# Tuning a minibinder against an Amycolatopsis IclR family regulator

The target is an IclR family transcriptional regulator from an unclassified Amycolatopsis, and the sequence here may cover just one domain. The binding site is a mostly helical patch with both charged and nonpolar side chains.

Target sequence: MEDLFQATSETVHLAVPDGREVLYLEKVSGHRQAPSRVAGRMPMHCTATGKVLLAFGPRNLVEEVLASPLERRTPHTVNAPGVLLSELARAKANGSAVEYEQTRVGYASVAIPLTGATGLTTGALSITAPTFRADVDKYAGLLAMVSHRITKTISAMRSSAGVP

Starting minibinder, 82 residues: SEQERELRRASRVFDRYKAMDVSGYSKEDQKELTRDGLEVIENANKLREYREAGEPGLAEEAYRQLKKYRKLLKRVIRRLQS

Backbone model:
């Protein structure tokens, strides 16, 4: 995670699923700010990390998320189920999810899945930046380069945060 | 081909689903829409992938599932919007 921060000067998050929500296990931001909290929880439908966890996670997770109302956090939040499903299909095809201002106006995020030894997605790694300077293709490439190191760490962090 | 036509039909039905505000329907109806919508988009993507990869057996199976769930999705949309 430090390498990503050093390369971008943008906020880096490590996240895992916790029920129908995204649990943020780690944040590296140093001197720049993005709206996030360590051990905070966010909706899956509007976060890049959540869209990754849904797109690469078990099918019943998508059904559970759609069984509850999709909160509109900004004017840009996707809250129609069919539009969300289209985004998840695109994320699966691309290997990454991008959200523009769906969680907070003025910010964009890119996330990729963290795949464990079993081939299962165990978490997500993301970069969040102000929309005006976000380079989503660059961020997706950088995320992929470091993902293998992060996957081995995530199980220990889930245990420390009280996630099963 | 039949597979190409089915992809176009499924795209049109899925576009109707994308345009829906489902919040006023019962939980059971919302679950049905979600299940059928998931099957449609997943099998459409499988069909495209298997055709491109030259996997005709897998493409035919994806086509059959796509056709099945496109019809189911269309029926539930018509019932709810009637």
């Amino acid at each position: 995670m430090e390498d990503l921060f050093q390369a971008t000067s943008e906020t880096v998050h490590l996240a895992v699923p916790d029920g129908r929500e995204v649990l943020y296990l780690e944040k590296v931001s140093g001197h720049r700010q993005a709206p996030s909290r360590v051990a905070g929880r966010m909706p899956m439908h509007c976060t890049a990390t959540g869209k990754v966890l849904l797109a690469f996670g078990p099918r019943n997770l998508v059904e559970e998320v759609l069984a509850s109302p999709l909160e509109r956090r900004t004017p840009h939040t996707v809250n129609a189920p069919g539009v969300l499903l289209s985004e998840l299909a695109r994320a699966k095809a691309n290997g990454s999810a991008v959200e523009y201002e769906q969680t907070r106006v003025g910010y964009a995020s890119v996330a990729i899945p963290l795949t464990g030894a079993t081939g299962l997605t165990t978490g997500a790694l993301s970069i969040t930046a102000p929309t005006f300077r976000a380079d989503v293709d660059k961020y997706a490439g950088l995320l992929a380069m470091v993902s293998h190191r992060i996957t081995k760490t995530i199980s220990a962090m889930r245990s420390s945060a009280g996630v099963p | 081909s039949e597979q190409e036509r089915e992809l176009r039909r499924a795209s049109r039905v899925f576009d109707r689903y994308k345009a829906m505000d489902v919040s006023g329907y019962s939980k059971e109806d919302q679950k049905e829409l979600t299940r059928d919508g998931l099957e449609v988009i997943e099998n459409a993507n499988k069909l495209r992938e298997y055709r491109e990869a030259g996997e005709p057996g897998l493409a035919e199976e994806a086509y059959r599932q796509l056709k099945k769930y496109r019809k189911l999705l269309k029926r539930v949309i018509r019932r709810l919007q009637s």

One helical stretch of the site carries Arg59, Val62, Glu63, Glu64, Leu66 and Ala67. Another, just after the loop residue Ala80, carries Pro81, Gly82, Val83, Leu85, Ser86 and Ala89. The binder presents its first two helices and the loop between them to this surface.

None of these binders has been made or assayed, so all structures and binding effects are predictions. In each round, a script applies swaps to the template, meaning the best design so far, and the variant is compared with it. Swaps always refer to binder residues.

## Round 1: Q30K

Gln30, on the binder's second helix, only grazes the target's Leu66. With lysine there, the design ranks far better and becomes the template.

Lys30 rests against the target's Ala67, and its neighbors join in: binder Lys27 and Lys31 also reach Ala67, and Lys31 forms a salt bridge with the target's Glu64. Lysine offers a greasy stem and a positive tip, which suits an alanine near acidic residues. The gain probably comes from this whole end of the helix settling onto the target.

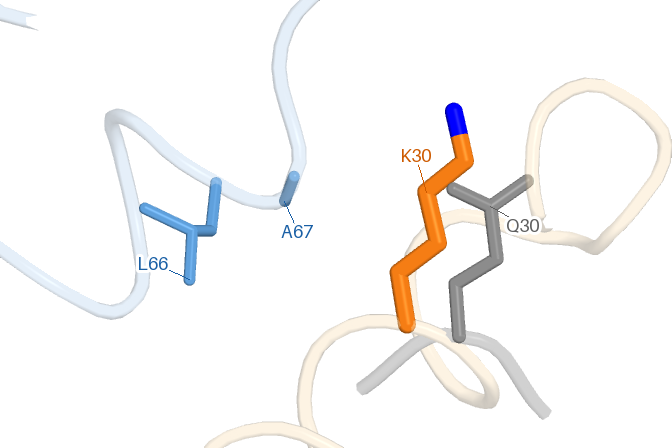
Q30K beside target Leu66 and Ala67, with the old side chain in gray, the new one in orange and target residues in blue. Throughout, dashed lines are the polar contacts of just the one model drawn; the text counts only contacts that most of the models share.

## Round 2: Y17F + K27L

Tyr17, on the first helix, lies against the target's Pro81, Gly82 and Leu85. Lys27, on the second, touches Ala67 and sits near the like charge of the target's Arg20. The pair of swaps is predicted to diminish binding, so the template stays.

Phe17 keeps the same partners, and Leu27 still touches Ala67 while removing the charge repulsion. The contacts therefore don't explain the loss, and either swap could be responsible.

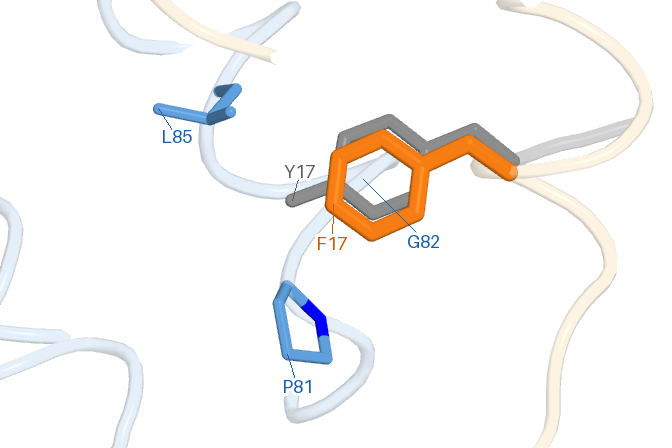
Y17F with target Pro81, Gly82 and Leu85.

## Round 3: F14Y + K18I

Both positions are on the first helix. Phe14 brushes the target's Gly82, Leu85 and Ser86, while Lys18 leans on Gly82 and Val83. This variant underperforms badly in silico and is dropped.

Tyr14 sits against Gly82 and hydrogen bonds to its backbone. Ile18 keeps Gly82 but loses Val83, perhaps because it is shorter than lysine. A new hydrogen bond clearly doesn't guarantee a better design, though the two effects can't be separated here.

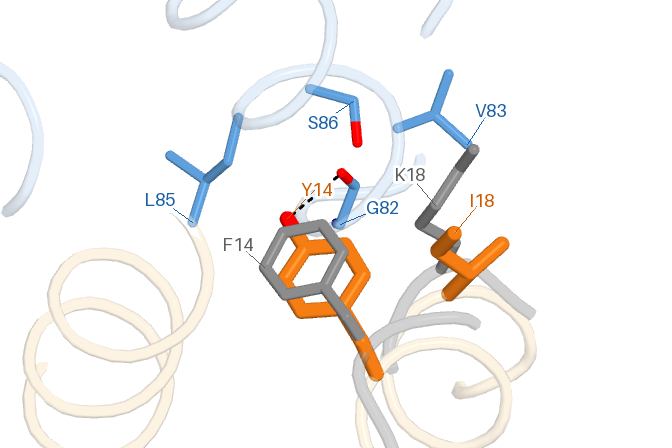
K18I and F14Y with target Gly82, Val83, Leu85 and Ser86.

## Round 4: K30E + N45R

On the second helix, Lys30 contacts the target's Ala67, and Asn45 just skims Ala89. The variant is predicted to bind far more weakly and is set aside.

It has no reliable placement on the target, so new contacts can't be read. Glu30 puts a negative charge near the target's Glu63 and Glu64, a plausible cause, but the long, positive Arg45 may also contribute.

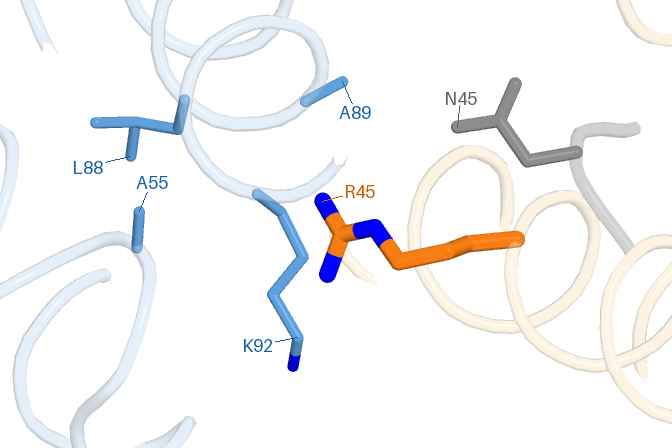
N45R with target Ala55, Leu88, Ala89 and Lys92.

## Round 5: F14H + L38F

Phe14 makes light contact around the target's Gly82. Leu38, in the middle of the second helix, nestles against Arg59, Val62 and Leu85. Together the swaps are predicted to destabilize the complex severely, and neither is kept.

The binding mode becomes uncertain. A rigid phenyl ring may fit poorly where leucine sat, or histidine may be too polar for position 14.

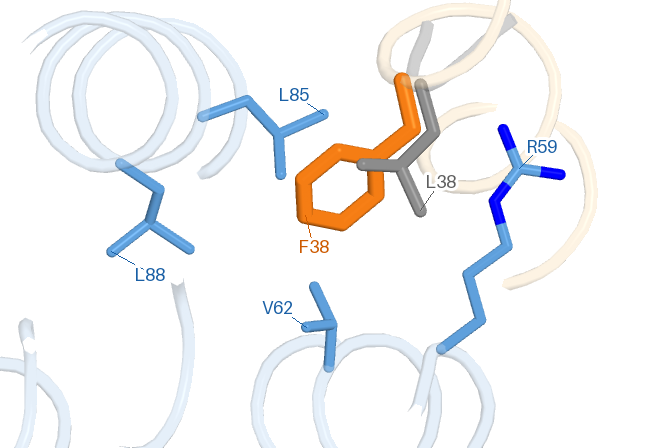
L38F, laid onto the earlier design's pose, with target Arg59, Val62, Leu85 and Leu88.

## Round 6: K18M

Lys18, which touches the target's Gly82 and Val83, is now swapped alone. The design ranks far worse, leaving the template unchanged.

The variant can't be docked with any certainty. Methionine is long and flexible like lysine but uncharged, so the charged tip seems to matter, even though it has no salt bridge partner on the target. That would also fit the isoleucine result in round 3.

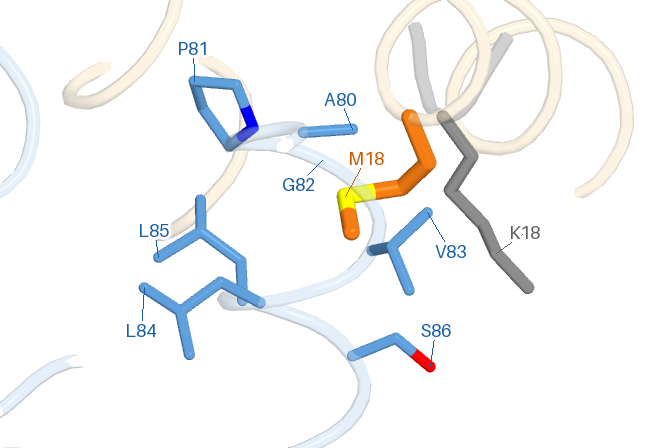
K18M, laid onto the earlier design's pose, with the target stretch from Ala80 to Ser86.

## Round 7: Y17I + K30Y

Tyr17 covers the target's Pro81, Gly82 and Leu85, and Lys30 meets Ala67. This combination is predicted to diminish binding sharply and is discarded.

No trustworthy arrangement of the complex emerges. Isoleucine lacks the flat ring that can lie over proline and glycine, and tyrosine removes a positive charge near the target's glutamates. Either could account for the loss.

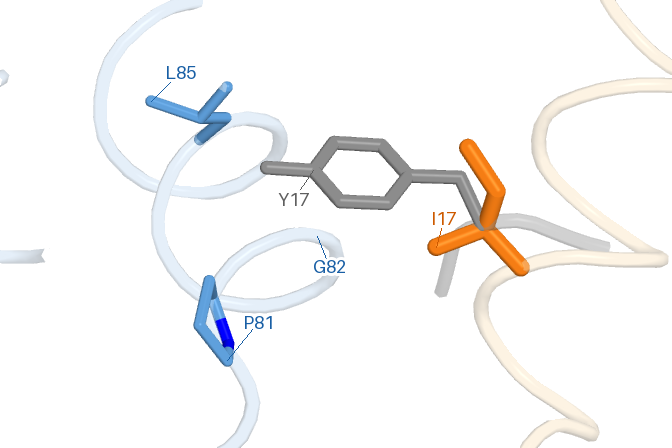
Y17I, laid onto the earlier design's pose, with target Pro81, Gly82 and Leu85.

## Round 8: E42Y

Glu42, on the second helix, forms a salt bridge with the target's Arg59. Tyrosine here underperforms by a wide margin in silico, so glutamate stays.

The binder's position is no longer well defined. Since this is a lone swap, the loss belongs to position 42. Most likely an uncharged ring can't replace the ion pair, and its bulk may add to the problem.

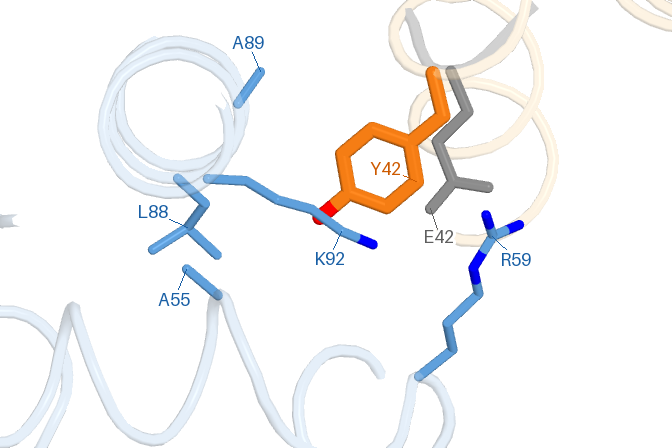
E42Y with target Ala55, Arg59, Leu88, Ala89 and Lys92.

## Round 9: M20R

Met20 sits in the loop after the first helix and has only glancing contact with the target's Ala80. With arginine, the design is predicted to bind much more weakly and is rejected.

No dependable docking is found, and so faint a contact doesn't explain why. Methionine may help hold the binder's own loop in shape.

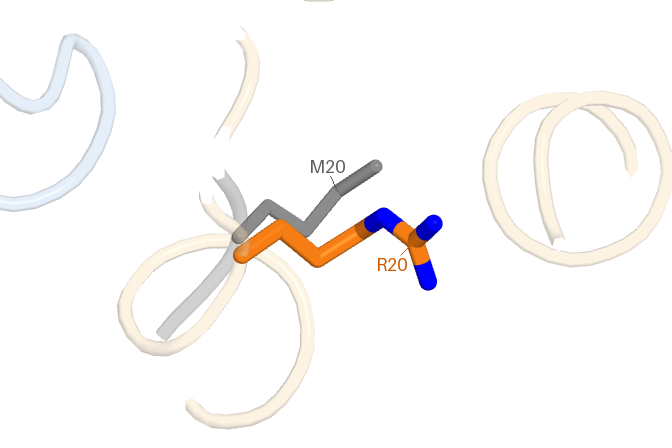
M20R, with no target residue near enough to draw.

## Round 10: I41Y + E42F

On the second helix, Ile41 presses against the target's Ser86 and Ala89, while Glu42 pairs with Arg59. The double swap ranks far worse and goes no further.

Again the model can't settle on a binding mode. Phe42 gives up the ion pair just as Tyr42 did, which could be enough by itself. That leaves little to conclude about Tyr41.

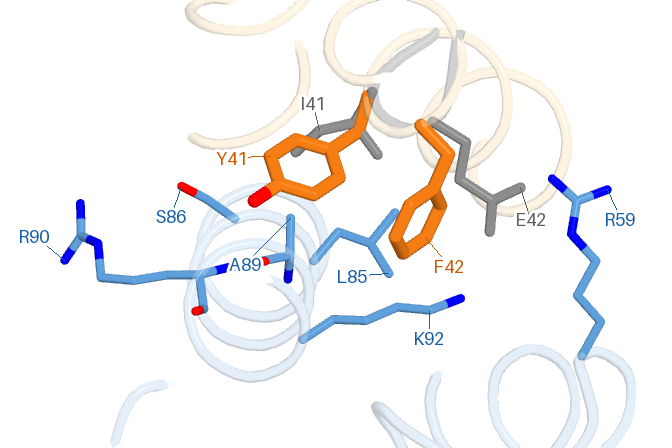
I41Y and E42F, laid onto the earlier design's pose, with target Arg59, Leu85, Ser86, Ala89, Arg90 and Lys92.

## Round 11: D36L + L38M

Asp36, on the second helix, has no consistent contact with the target. Leu38 sits against its Arg59, Val62 and Leu85. The pair is predicted to boost binding, and both swaps enter the template.

Met38 keeps the same partners, and Leu36 stays off the target. Flexible methionine may mold to this spot better than leucine or phenylalanine. Leucine also favors helices more than aspartate does, so position 36 could be steadying the binder. This round can't divide the credit.

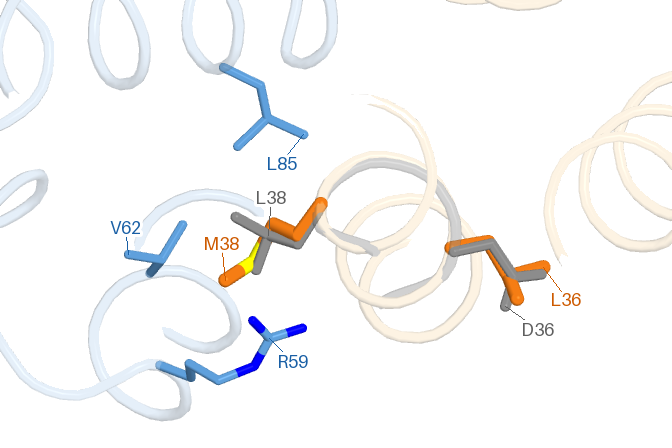
L38M and D36L with target Arg59, Val62 and Leu85.

## Round 12: K18L + K31H

Lys18 touches the target's Gly82 and Val83. Lys31 lies along Glu63 and Ala67 and makes a salt bridge with Glu64. These swaps are predicted to destabilize the complex greatly, so both lysines remain.

The variant's placement is too uncertain to show contacts. Leucine is another uncharged replacement at position 18, and histidine, shorter and mostly neutral, is unlikely to hold Glu64 as lysine does.

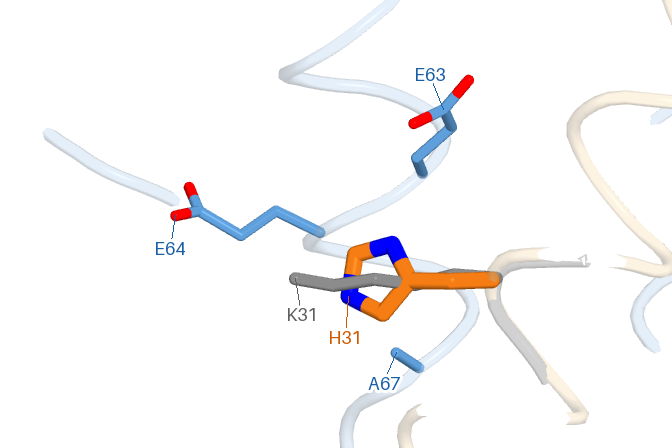
K31H with target Glu63, Glu64 and Ala67.

## Round 13: K30Q + M38L

Both positions return to their starting residues, while Leu36 stays. In the template, Lys30 touches the target's Ala67, and Met38 meets Arg59, Val62 and Leu85. The variant ranks far worse and is not carried forward.

Gln30 has no lasting contact. Binder Lys27 loses Ala67, and Lys31 loses both Glu63 and its salt bridge with Glu64. Leu38 keeps methionine's partners and adds Glu63. Binder Lys18 gains Ser86, Glu39 leans on Arg59, and Arg35 makes a backbone hydrogen bond with Arg59, but these don't compensate. This largely mirrors round 1, suggesting that Lys30 helps seat its neighbors.

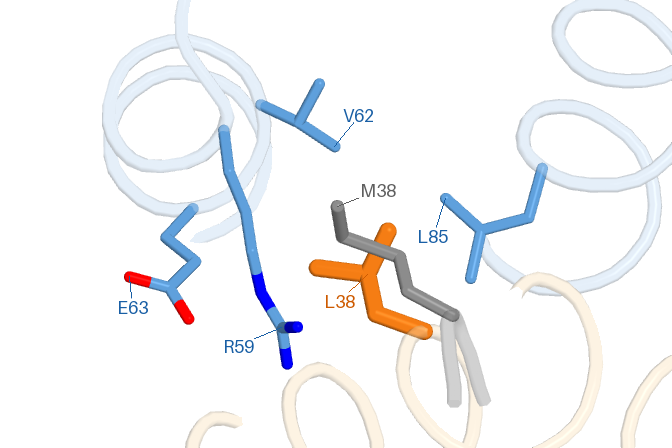
M38L with target Arg59, Val62, Glu63 and Leu85.

## Round 14: R16A + R70Y

Arg16 is on the first helix and Arg70 on the third, and neither touches the target consistently. The variant outperforms the template in silico and replaces it.

Ala16 and Tyr70 also stay clear of the target, so contacts offer no explanation. Either swap might act indirectly, through the binder's fold or its lower positive charge.

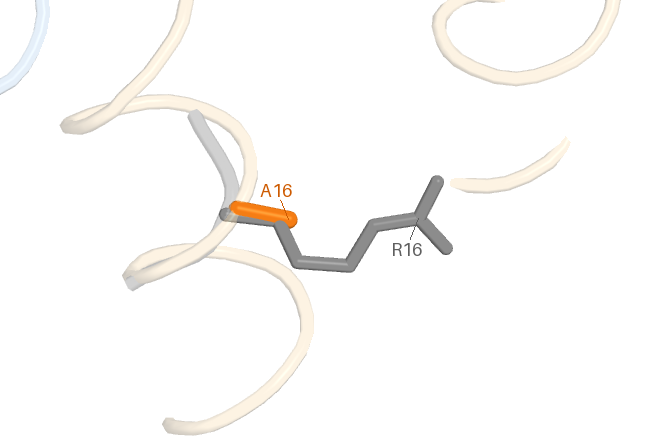
R16A, with no target residue within drawing range.

## Round 15: K27E + R35M

On the second helix, Lys27 touches the target's Ala67, and Arg35 lies against Glu63 and forms a salt bridge with it. The variant is predicted to bind far more weakly, so the template stands.

Glu27 now only grazes Ala67. Met35 brushes Arg59 and Glu63, with no salt bridge. Both swaps strip positive charge from the face meeting the target's glutamates, which is the likely cause, though their shares are unknown.

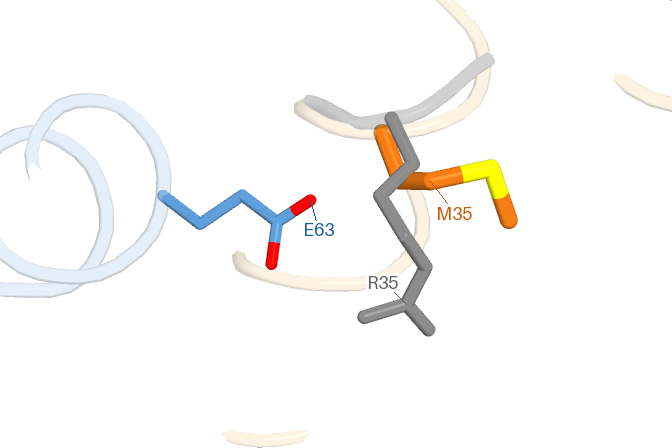
R35M with target Glu63.

## The best design

The best design comes from round 14 and carries R16A + Q30K + D36L + L38M + R70Y. It ranks far better than the start, and its interface is predicted with confidence.

Final sequence: SEQERELRRASRVFDAYKAMDVSGYSKEDKKELTRLGMEVIENANKLREYREAGEPGLAEEAYRQLKKYYKLLKRVIRRLQS

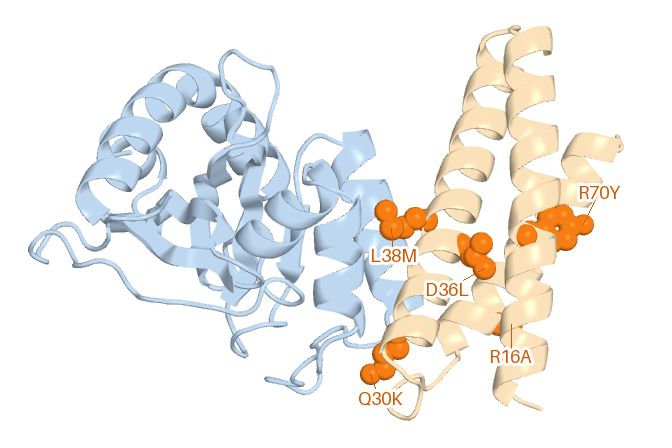
The final complex, with the target in pale blue, the binder in pale orange and side chains that differ from the start as orange spheres.

## What this target wants

The predictions favor a second helix whose charges complement the site. Binder Lys27, Lys30 and Lys31 gather around the target's Ala67, with Lys31 pairing with Glu64 and Arg35 with Glu63. Lysine at position 30 is the best-supported gain. Farther along, the acidic Glu39 and Glu42 pair with the target's Arg59.

Around these charges, the models favor modestly sized side chains. Binder Thr34 meets Val62, Glu63 and Leu66, a flexible Met38 meets Arg59, Val62 and Leu85, and Ile41 meets Leu85 and Ala89. Near the target's Pro81 and Gly82, they favor keeping the rings of Phe14 and Tyr17, the long, charged Lys18, and the loop's Met20 and Val22.

Single swaps argue against methionine at 18, arginine at 20 and tyrosine at 42. Paired swaps argue, less directly, against a ring at 38 and against neutralizing or reversing the positive charges at 27, 30, 31 and 35. Positions away from the interface, such as 16, 36 and 70, also look worth exploring, though their individual effects remain unresolved.